Engineer: How does a small helical protein grip a site where aromatic rings and prolines are interspersed with polar backbone and charged side chains? That is the problem posed by the RING finger protein vilya, isoform X2, from Rhagoletis.

The target sequence, possibly one domain of the protein, is: MENESLHSDFNPNGGLKLPNDVGLYWIHCNRCYEIYVHKRRRIFLLACYHTICEVCVGVPSANTVTVPNEVNCPLCKKVQRFRVLCNMMPSHFKELFTPEPWREPTERVLTFQSNQRQSFLKAMSRKSTELEEIKRKRKLLEIKSKTKYEKYEQLQYERKRLEREVRKLKEQELQQKRFKNLL

The starting 66-residue minibinder is: NKEYDKLVEKAKKLQDDKWDGDSKALEKLEKTVDEMMDVMERYGFSEEAKRSMKRNYNQFLGLPDN

In silico complex, binder last:
Amino acid sequence: MENESLHSDFNPNGGLKLPNDVGLYWIHCNRCYEIYVHKRRRIFLLACYHTICEVCVGVPSANTVTVPNEVNCPLCKKVQRFRVLCNMMPSHFKELFTPEPWREPTERVLTFQSNQRQSFLKAMSRKSTELEEIKRKRKLLEIKSKTKYEKYEQLQYERKRLEREVRKLKEQELQQKRFKNLL
Amino acid sequence: NKEYDKLVEKAKKLQDDKWDGDSKALEKLEKTVDEMMDVMERYGFSEEAKRSMKRNYNQFLGLPDN
Repeated sequence: MENESLHSDFNPNGGLKLPNDVGLYWIHCNRCYEIYVHKRRRIFLLACYHTICEVCVGVPSANTVTVPNEVNCPLCKKVQRFRVLCNMMPSHFKELFTPEPWREPTERVLTFQSNQRQSFLKAMSRKSTELEEIKRKRKLLEIKSKTKYEKYEQLQYERKRLEREVRKLKEQELQQKRFKNLL
Repeated sequence: NKEYDKLVEKAKKLQDDKWDGDSKALEKLEKTVDEMMDVMERYGFSEEAKRSMKRNYNQFLGLPDN
């Protein structure tokens, strides 16, 4: 699964921060969390009301001439009709993605937007937890590596010390042999 | 009312920017909503109308109603 770093660390406009950056995650792939406004991929609205990018449904991005009428939703595991998210969608579909605070939203719009927001925040929370666990594991490995390196250095110092001592003893033995032979 | 209506049209045009990939469109919408609330205050809109607008915007953002 690619692009998971885009949800927490990457900043297209000066800072992705939960929850104040709702505009960045407002329209996203519910599976890989690719953000619509980055315009890297097409994102589809499926009949099950999931939004899934073209990569996650397996539609070729390089050939738009052959576009299937239905895709398999990777979350529902069912074949669904779909529509490309774009400004040219019928207004009743665009309504799901359009905040109009001066009007009371319908129950369907509220539910959809709430589900989308919760999907993204939950994914970001999981990614944050995973990141912290990776950081802890990395720190532990760094401590273990440093400890092993220090032990290695200590052993190398001791090895060199013993090698010098052996050379001294061999020289002493050789000098003793020379002295006895002169006798 | 004209000032308010202009702000509504400004907010609607921000939707086009969103669909075109402007990642700051919702930030701009927040500022526009603040301006609309200021106009509502100046022209004596009811407190209920102002609370309703803020509530609807906060619900969209997932923020507390208060």

Analyst: Every effect described rests on how a predictive model rates the interface, so structures and outcomes alike are computed rather than measured.

Engineer: The first round is Y4K, in the binder's first helix. What happens?

Analyst: The modelled interaction gets much weaker. Y4 only grazes target W102, yet with lysine the model cannot place the binder reliably. So slight a contact does not explain the loss.

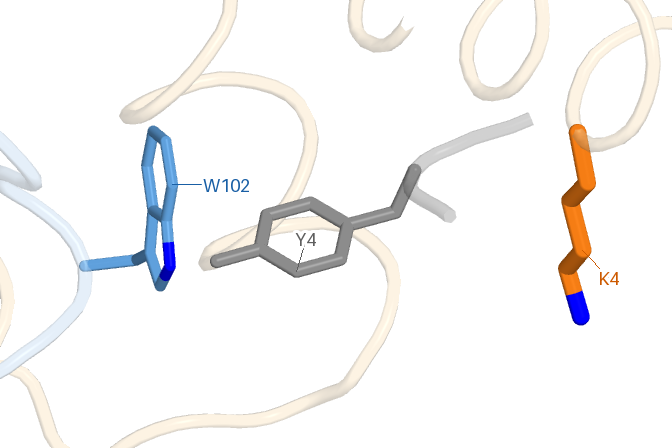
Y4K near target W102, overlaid on the earlier pose, with the old side chain gray, the new one orange and the target's residue blue. Throughout, dashed lines are the polar contacts of just the one model drawn; the discussion ignores those that don't recur across predictions.

Engineer: What about S23P, in the loop after that helix?

Analyst: By the model, binding is about as likely as before. Serine and proline both brush target L24, so the rigid ring seems to add little. The start remains the working design.

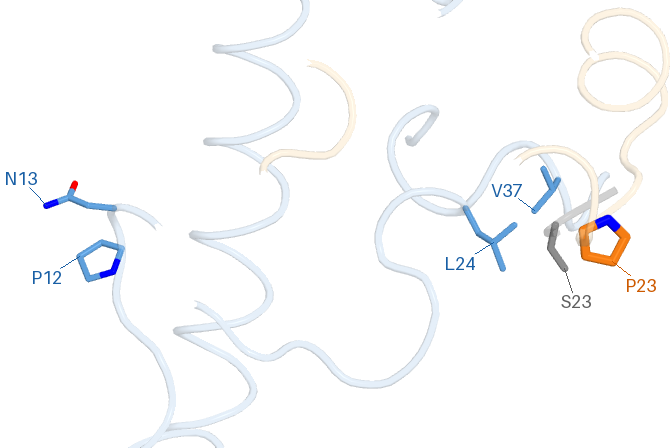
S23P with target P12, N13, L24 and V37.

Engineer: And K18R, late in the first helix?

Analyst: The modelled interaction holds steady, and the change is not kept. Either positive side chain hydrogen-bonds to the backbone of target F97. Binder F60 loses contact with target Q113 at no evident cost.

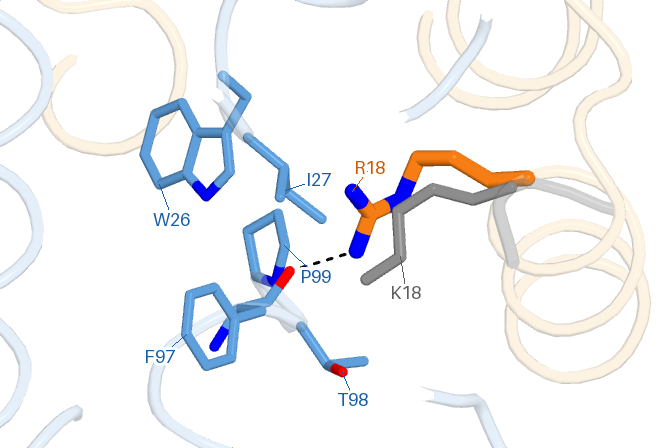
K18R with target W26, I27, F97, T98 and P99.

Engineer: How does L29R fare in the second helix?

Analyst: It is far less likely to bind, by the model. L29 rests against target P99, whereas the arginine variant has no dependable placement. A charge probably suits that nonpolar ring poorly.

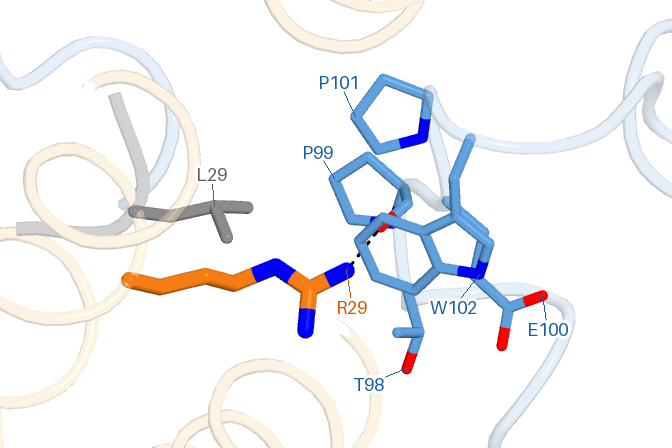
L29R beside the target stretch from T98 to W102.

Engineer: Back in the loop, what does S23A do?

Analyst: It leaves the modelled interaction essentially unchanged. Alanine retains the faint contact with target L24 and adds one with D21, while binder Q15 loses its hydrogen bond to the target's P99 backbone. Serine stays, though its hydroxyl appears dispensable.

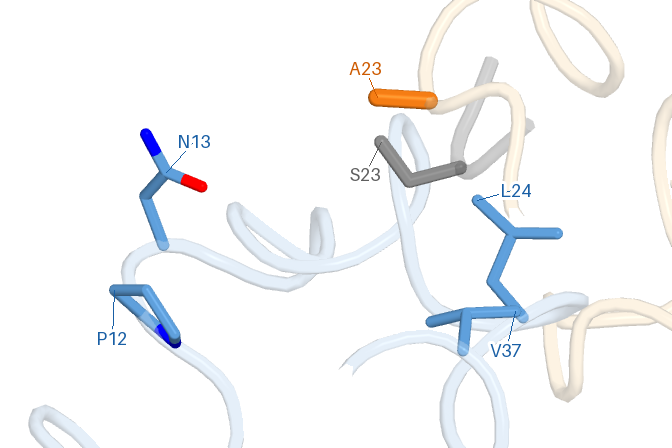
S23A with target P12, N13, L24 and V37.

Engineer: And M53L, in the third helix?

Analyst: The model finds binding neither more nor less likely. Leucine is hydrophobic and close to methionine in size, and it lies against the same target residues, P101 and W102. The working design is still the start.

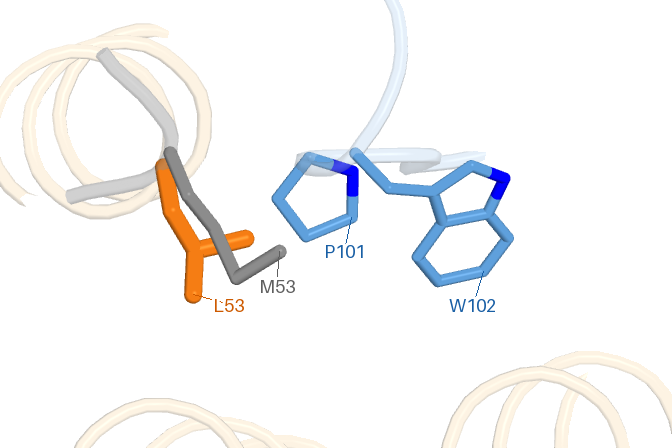
M53L beside target P101 and W102.

Engineer: What comes of E30I, in the second helix?

Analyst: The modelled interaction gets much stronger. E30 has no consistent partner on the target, while isoleucine lightly meets target P19 and V22. Binder K12 loses contact with target W102. The new contacts are small for such a gain, so removing a charge near nonpolar residues may also matter. E30I enters the working design.

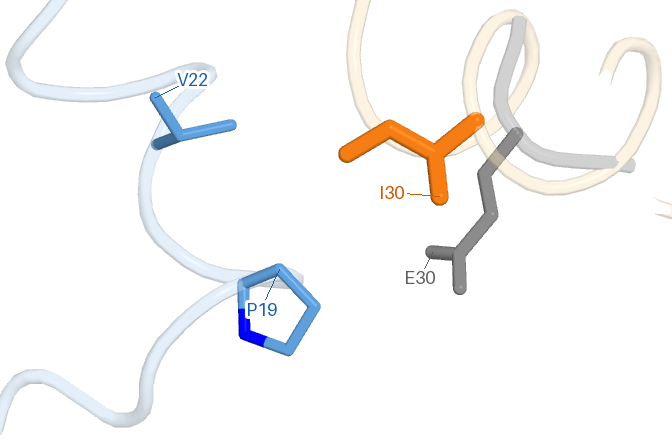
E30I with target P19 and V22.

Engineer: On that background, what does K18N do?

Analyst: Binding becomes less likely, by the model. The shorter, neutral asparagine gives up the hydrogen bond to the target's F97 backbone and merely skims V37. Binder W19, S23 and L26 lose contact with target I27, V37 and W26 respectively, though L26 gains target L24. Lysine's reach may help seat this region.

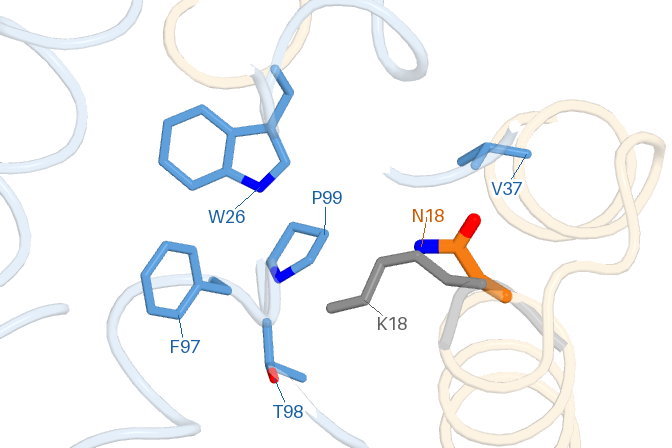
K18N with target W26, V37, F97, T98 and P99.

Engineer: What about L26K, early in the second helix?

Analyst: The modelled interaction weakens sharply. In the working design, L26 nestles against target G23, W26 and P99. With lysine, no trustworthy arrangement emerges, plausibly because burying a charge there is costly.

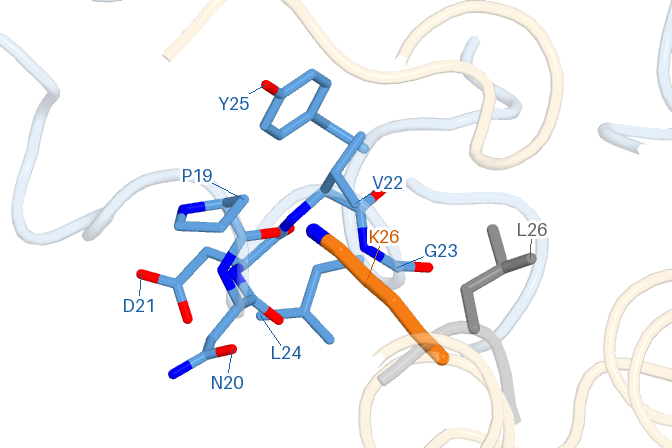
L26K overlaid on the earlier pose, beside target residues P19 through Y25.

Engineer: How does K18R behave now that I30 is present?

Analyst: This time the modelled interaction gets weaker. Arginine still bonds to the target's F97 backbone, and binder W19 gains a hydrogen bond to target T98. However, the same contacts with target I27, V37 and W26 disappear as with K18N. That suggests lysine best accommodates the surrounding packing in this design, and a change that is neutral on one background can cost something on another.

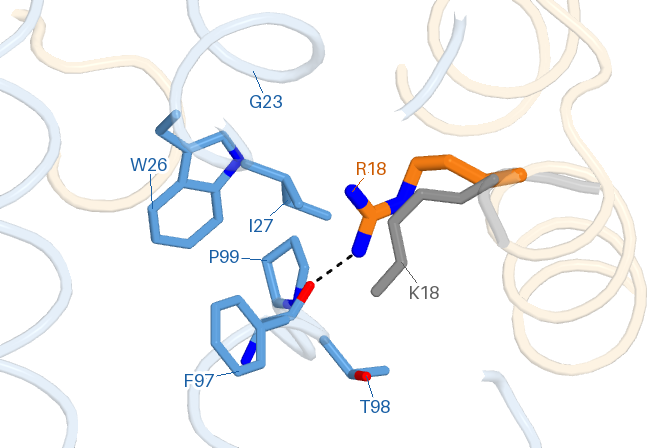
K18R with target G23, W26, I27 and F97 through P99.

Engineer: What happens with N56G, in the third helix?

Analyst: The design is more likely to bind, by the model. N56 lies against target P101 and hydrogen-bonds to the backbones of P101 and R103, while glycine keeps just a light touch on P101. Elsewhere, binder K18 gains contact with target I27 and binder V33 with target W102, although binder F60 loses a backbone hydrogen bond to target R117. Glycine usually destabilizes helices, but the space it frees may let the surfaces settle together. The working design now carries E30I/N56G.

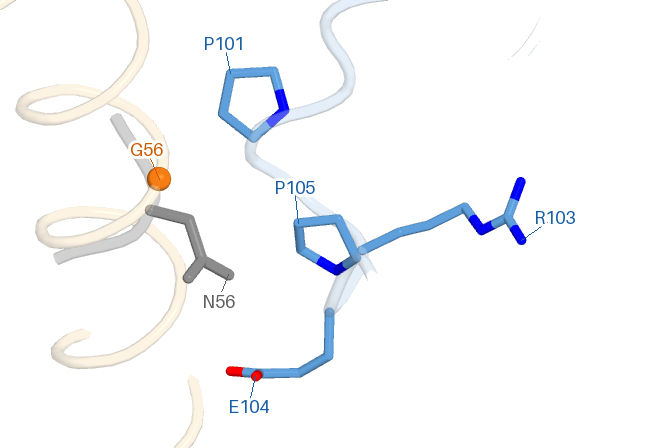
N56G with target P101, R103, E104 and P105.

Engineer: And V8K, in the first helix?

Analyst: The modelled interaction stays about level. Lysine lies more fully against target W102 than valine does, binder K12 regains that ring, and binder F60 recovers its bond to target R117. These extra contacts bring no clear benefit, and V8 stays.

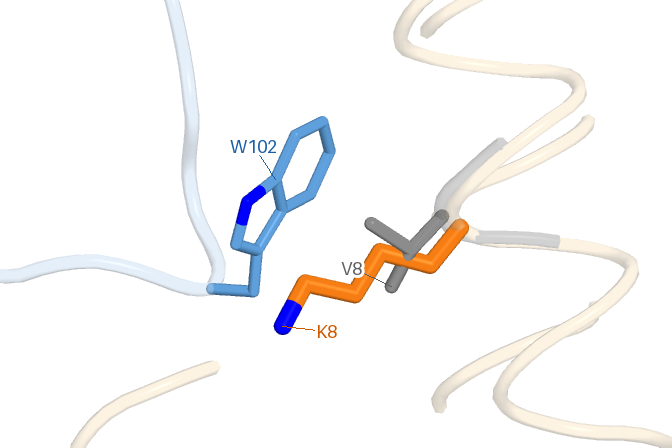
V8K beside target W102.

Engineer: What does W19F do at the end of that helix?

Analyst: It makes binding much less likely, by the model. W19 sits among target I27, Y36, L85, C86, N87, M89, K94 and F97, and its backbone hydrogen-bonds to Y36 and K39. Phenylalanine loses M89, K94 and the bond to Y36, while binder K18 lets go of target I27 and F97. New polar contacts, including a salt bridge from binder D16 to target K94, do not compensate. The smaller ring probably underfills the pocket.

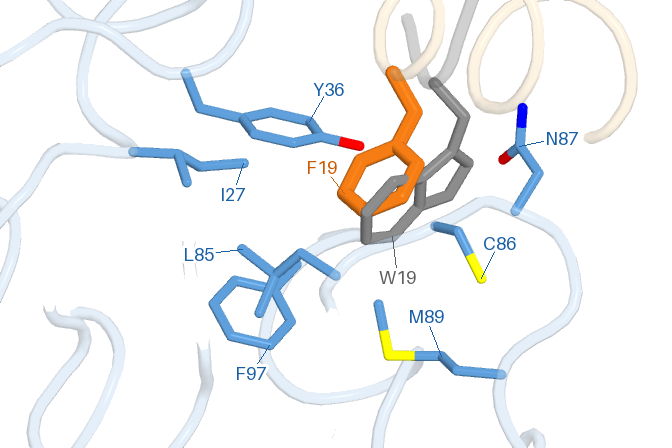
W19F among target I27, Y36, L85, C86, N87, M89 and F97.

Engineer: How about M53F, in the third helix?

Analyst: A much weaker modelled interaction results. Phenylalanine still meets target P101 and W102, but binder D16 loses its hydrogen bond to target N87, and binder W19 and S23 lose target I27 and V37. Since leucine is tolerated in an earlier round, the rigid ring's bulk may be disturbing the fit at a distance.

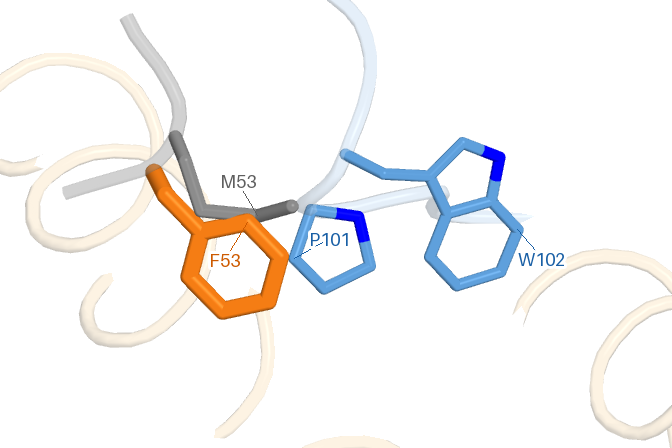
M53F beside target P101 and W102.

Engineer: One helical turn along, what does G56R do?

Analyst: By the model, the design is far less likely to bind. Where glycine only grazes target P101, arginine contacts P101 and R103, bonds to both backbones and forms a salt bridge with E104. Binder F60 also gains target P101, but binder W19, S23 and L26 lose target I27, V37 and P99. Both asparagine and arginine bond locally and trail glycine, which suggests that room here matters more than those bonds.

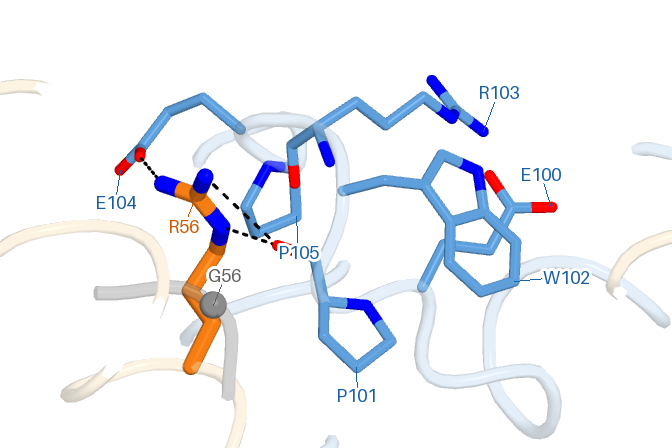
G56R beside the target stretch from E100 to P105.

Engineer: What follows from D16L, in the first helix?

Analyst: The modelled interaction gets far weaker. D16 hydrogen-bonds to target N87, which leucine's side chain cannot do, and it only brushes N87 and K94. The binder shifts, its K18 losing target I27 and F97 and its W19 losing the backbone bond to target Y36. Aspartate seems to help hold this end of the helix in register.

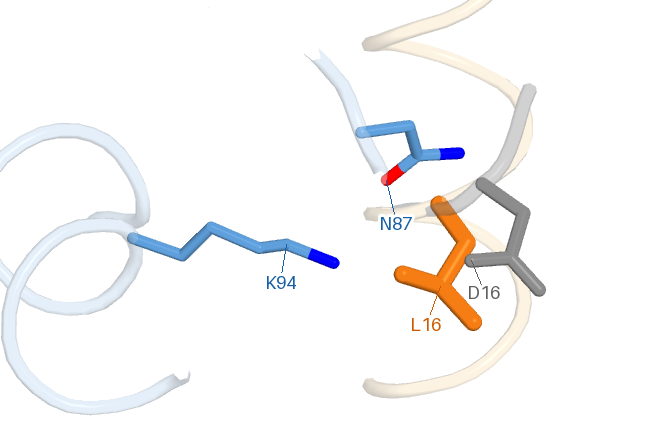
D16L with target N87 and K94.

Engineer: And V33Y, in the second helix?

Analyst: The likelihood of binding drops steeply, by the model. Tyrosine meets target P101 and W102 as valine does, but binder K18 and W19 both lose target I27, and binder S23 loses target V37. As with M53F, a large ring here may pry other parts of the interface apart.

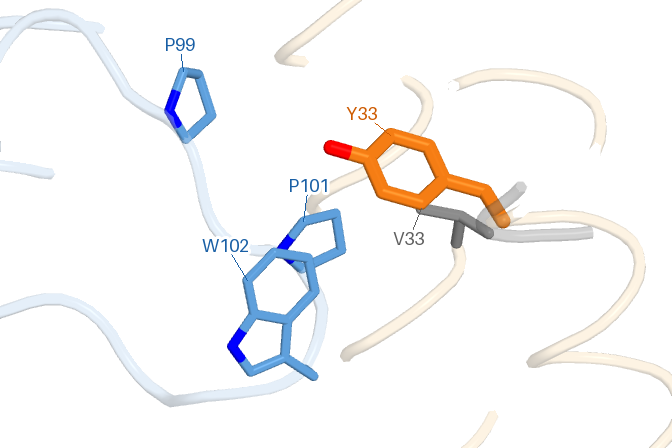
V33Y with target P99, P101 and W102.

Engineer: Which design comes out best overall?

Analyst: The one carrying E30I/N56G. Its modelled interaction is much stronger than the start's, and its interface is confidently predicted.

Its sequence is: NKEYDKLVEKAKKLQDDKWDGDSKALEKLIKTVDEMMDVMERYGFSEEAKRSMKRGYNQFLGLPDN

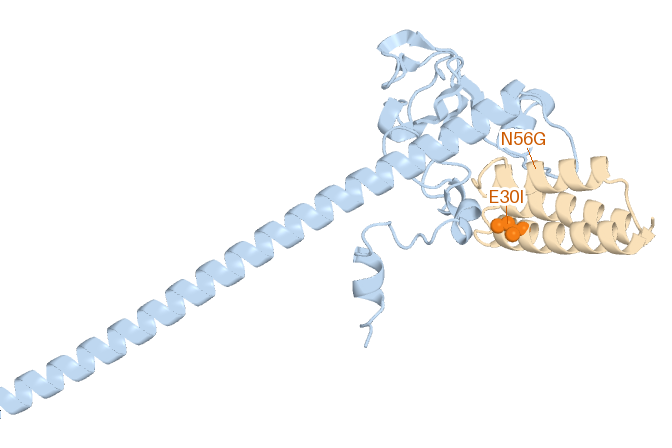
The final complex, with the target pale blue, the binder pale orange and the changes E30I/N56G as orange spheres.

Engineer: So what does this target want from a binder?

Analyst: The predictions favor two hydrophobic regions seated together. In one, binder W19 fills the pocket around target Y36, M89 and F97, supported by aspartate at binder position 16 and lysine at 18. In the other, binder L26, L29, V33 and M53 cover target P99, P101 and W102 with moderately sized nonpolar side chains, and leucine also serves at 53 on the starting background. The model also prefers isoleucine to glutamate at binder position 30 and favors glycine at 56, while 8 and 23 tolerate the changes tried. Binder S52 and R55 make polar contacts with target E104, but no round tests their worth.

The predictions disfavor positive charges at binder positions 4, 26 and 29, a smaller ring at 19, leucine at 16, and aromatic bulk at 33 or 53. They also disfavor a long side chain at 56, whose local bonds appear to come at the expense of packing elsewhere.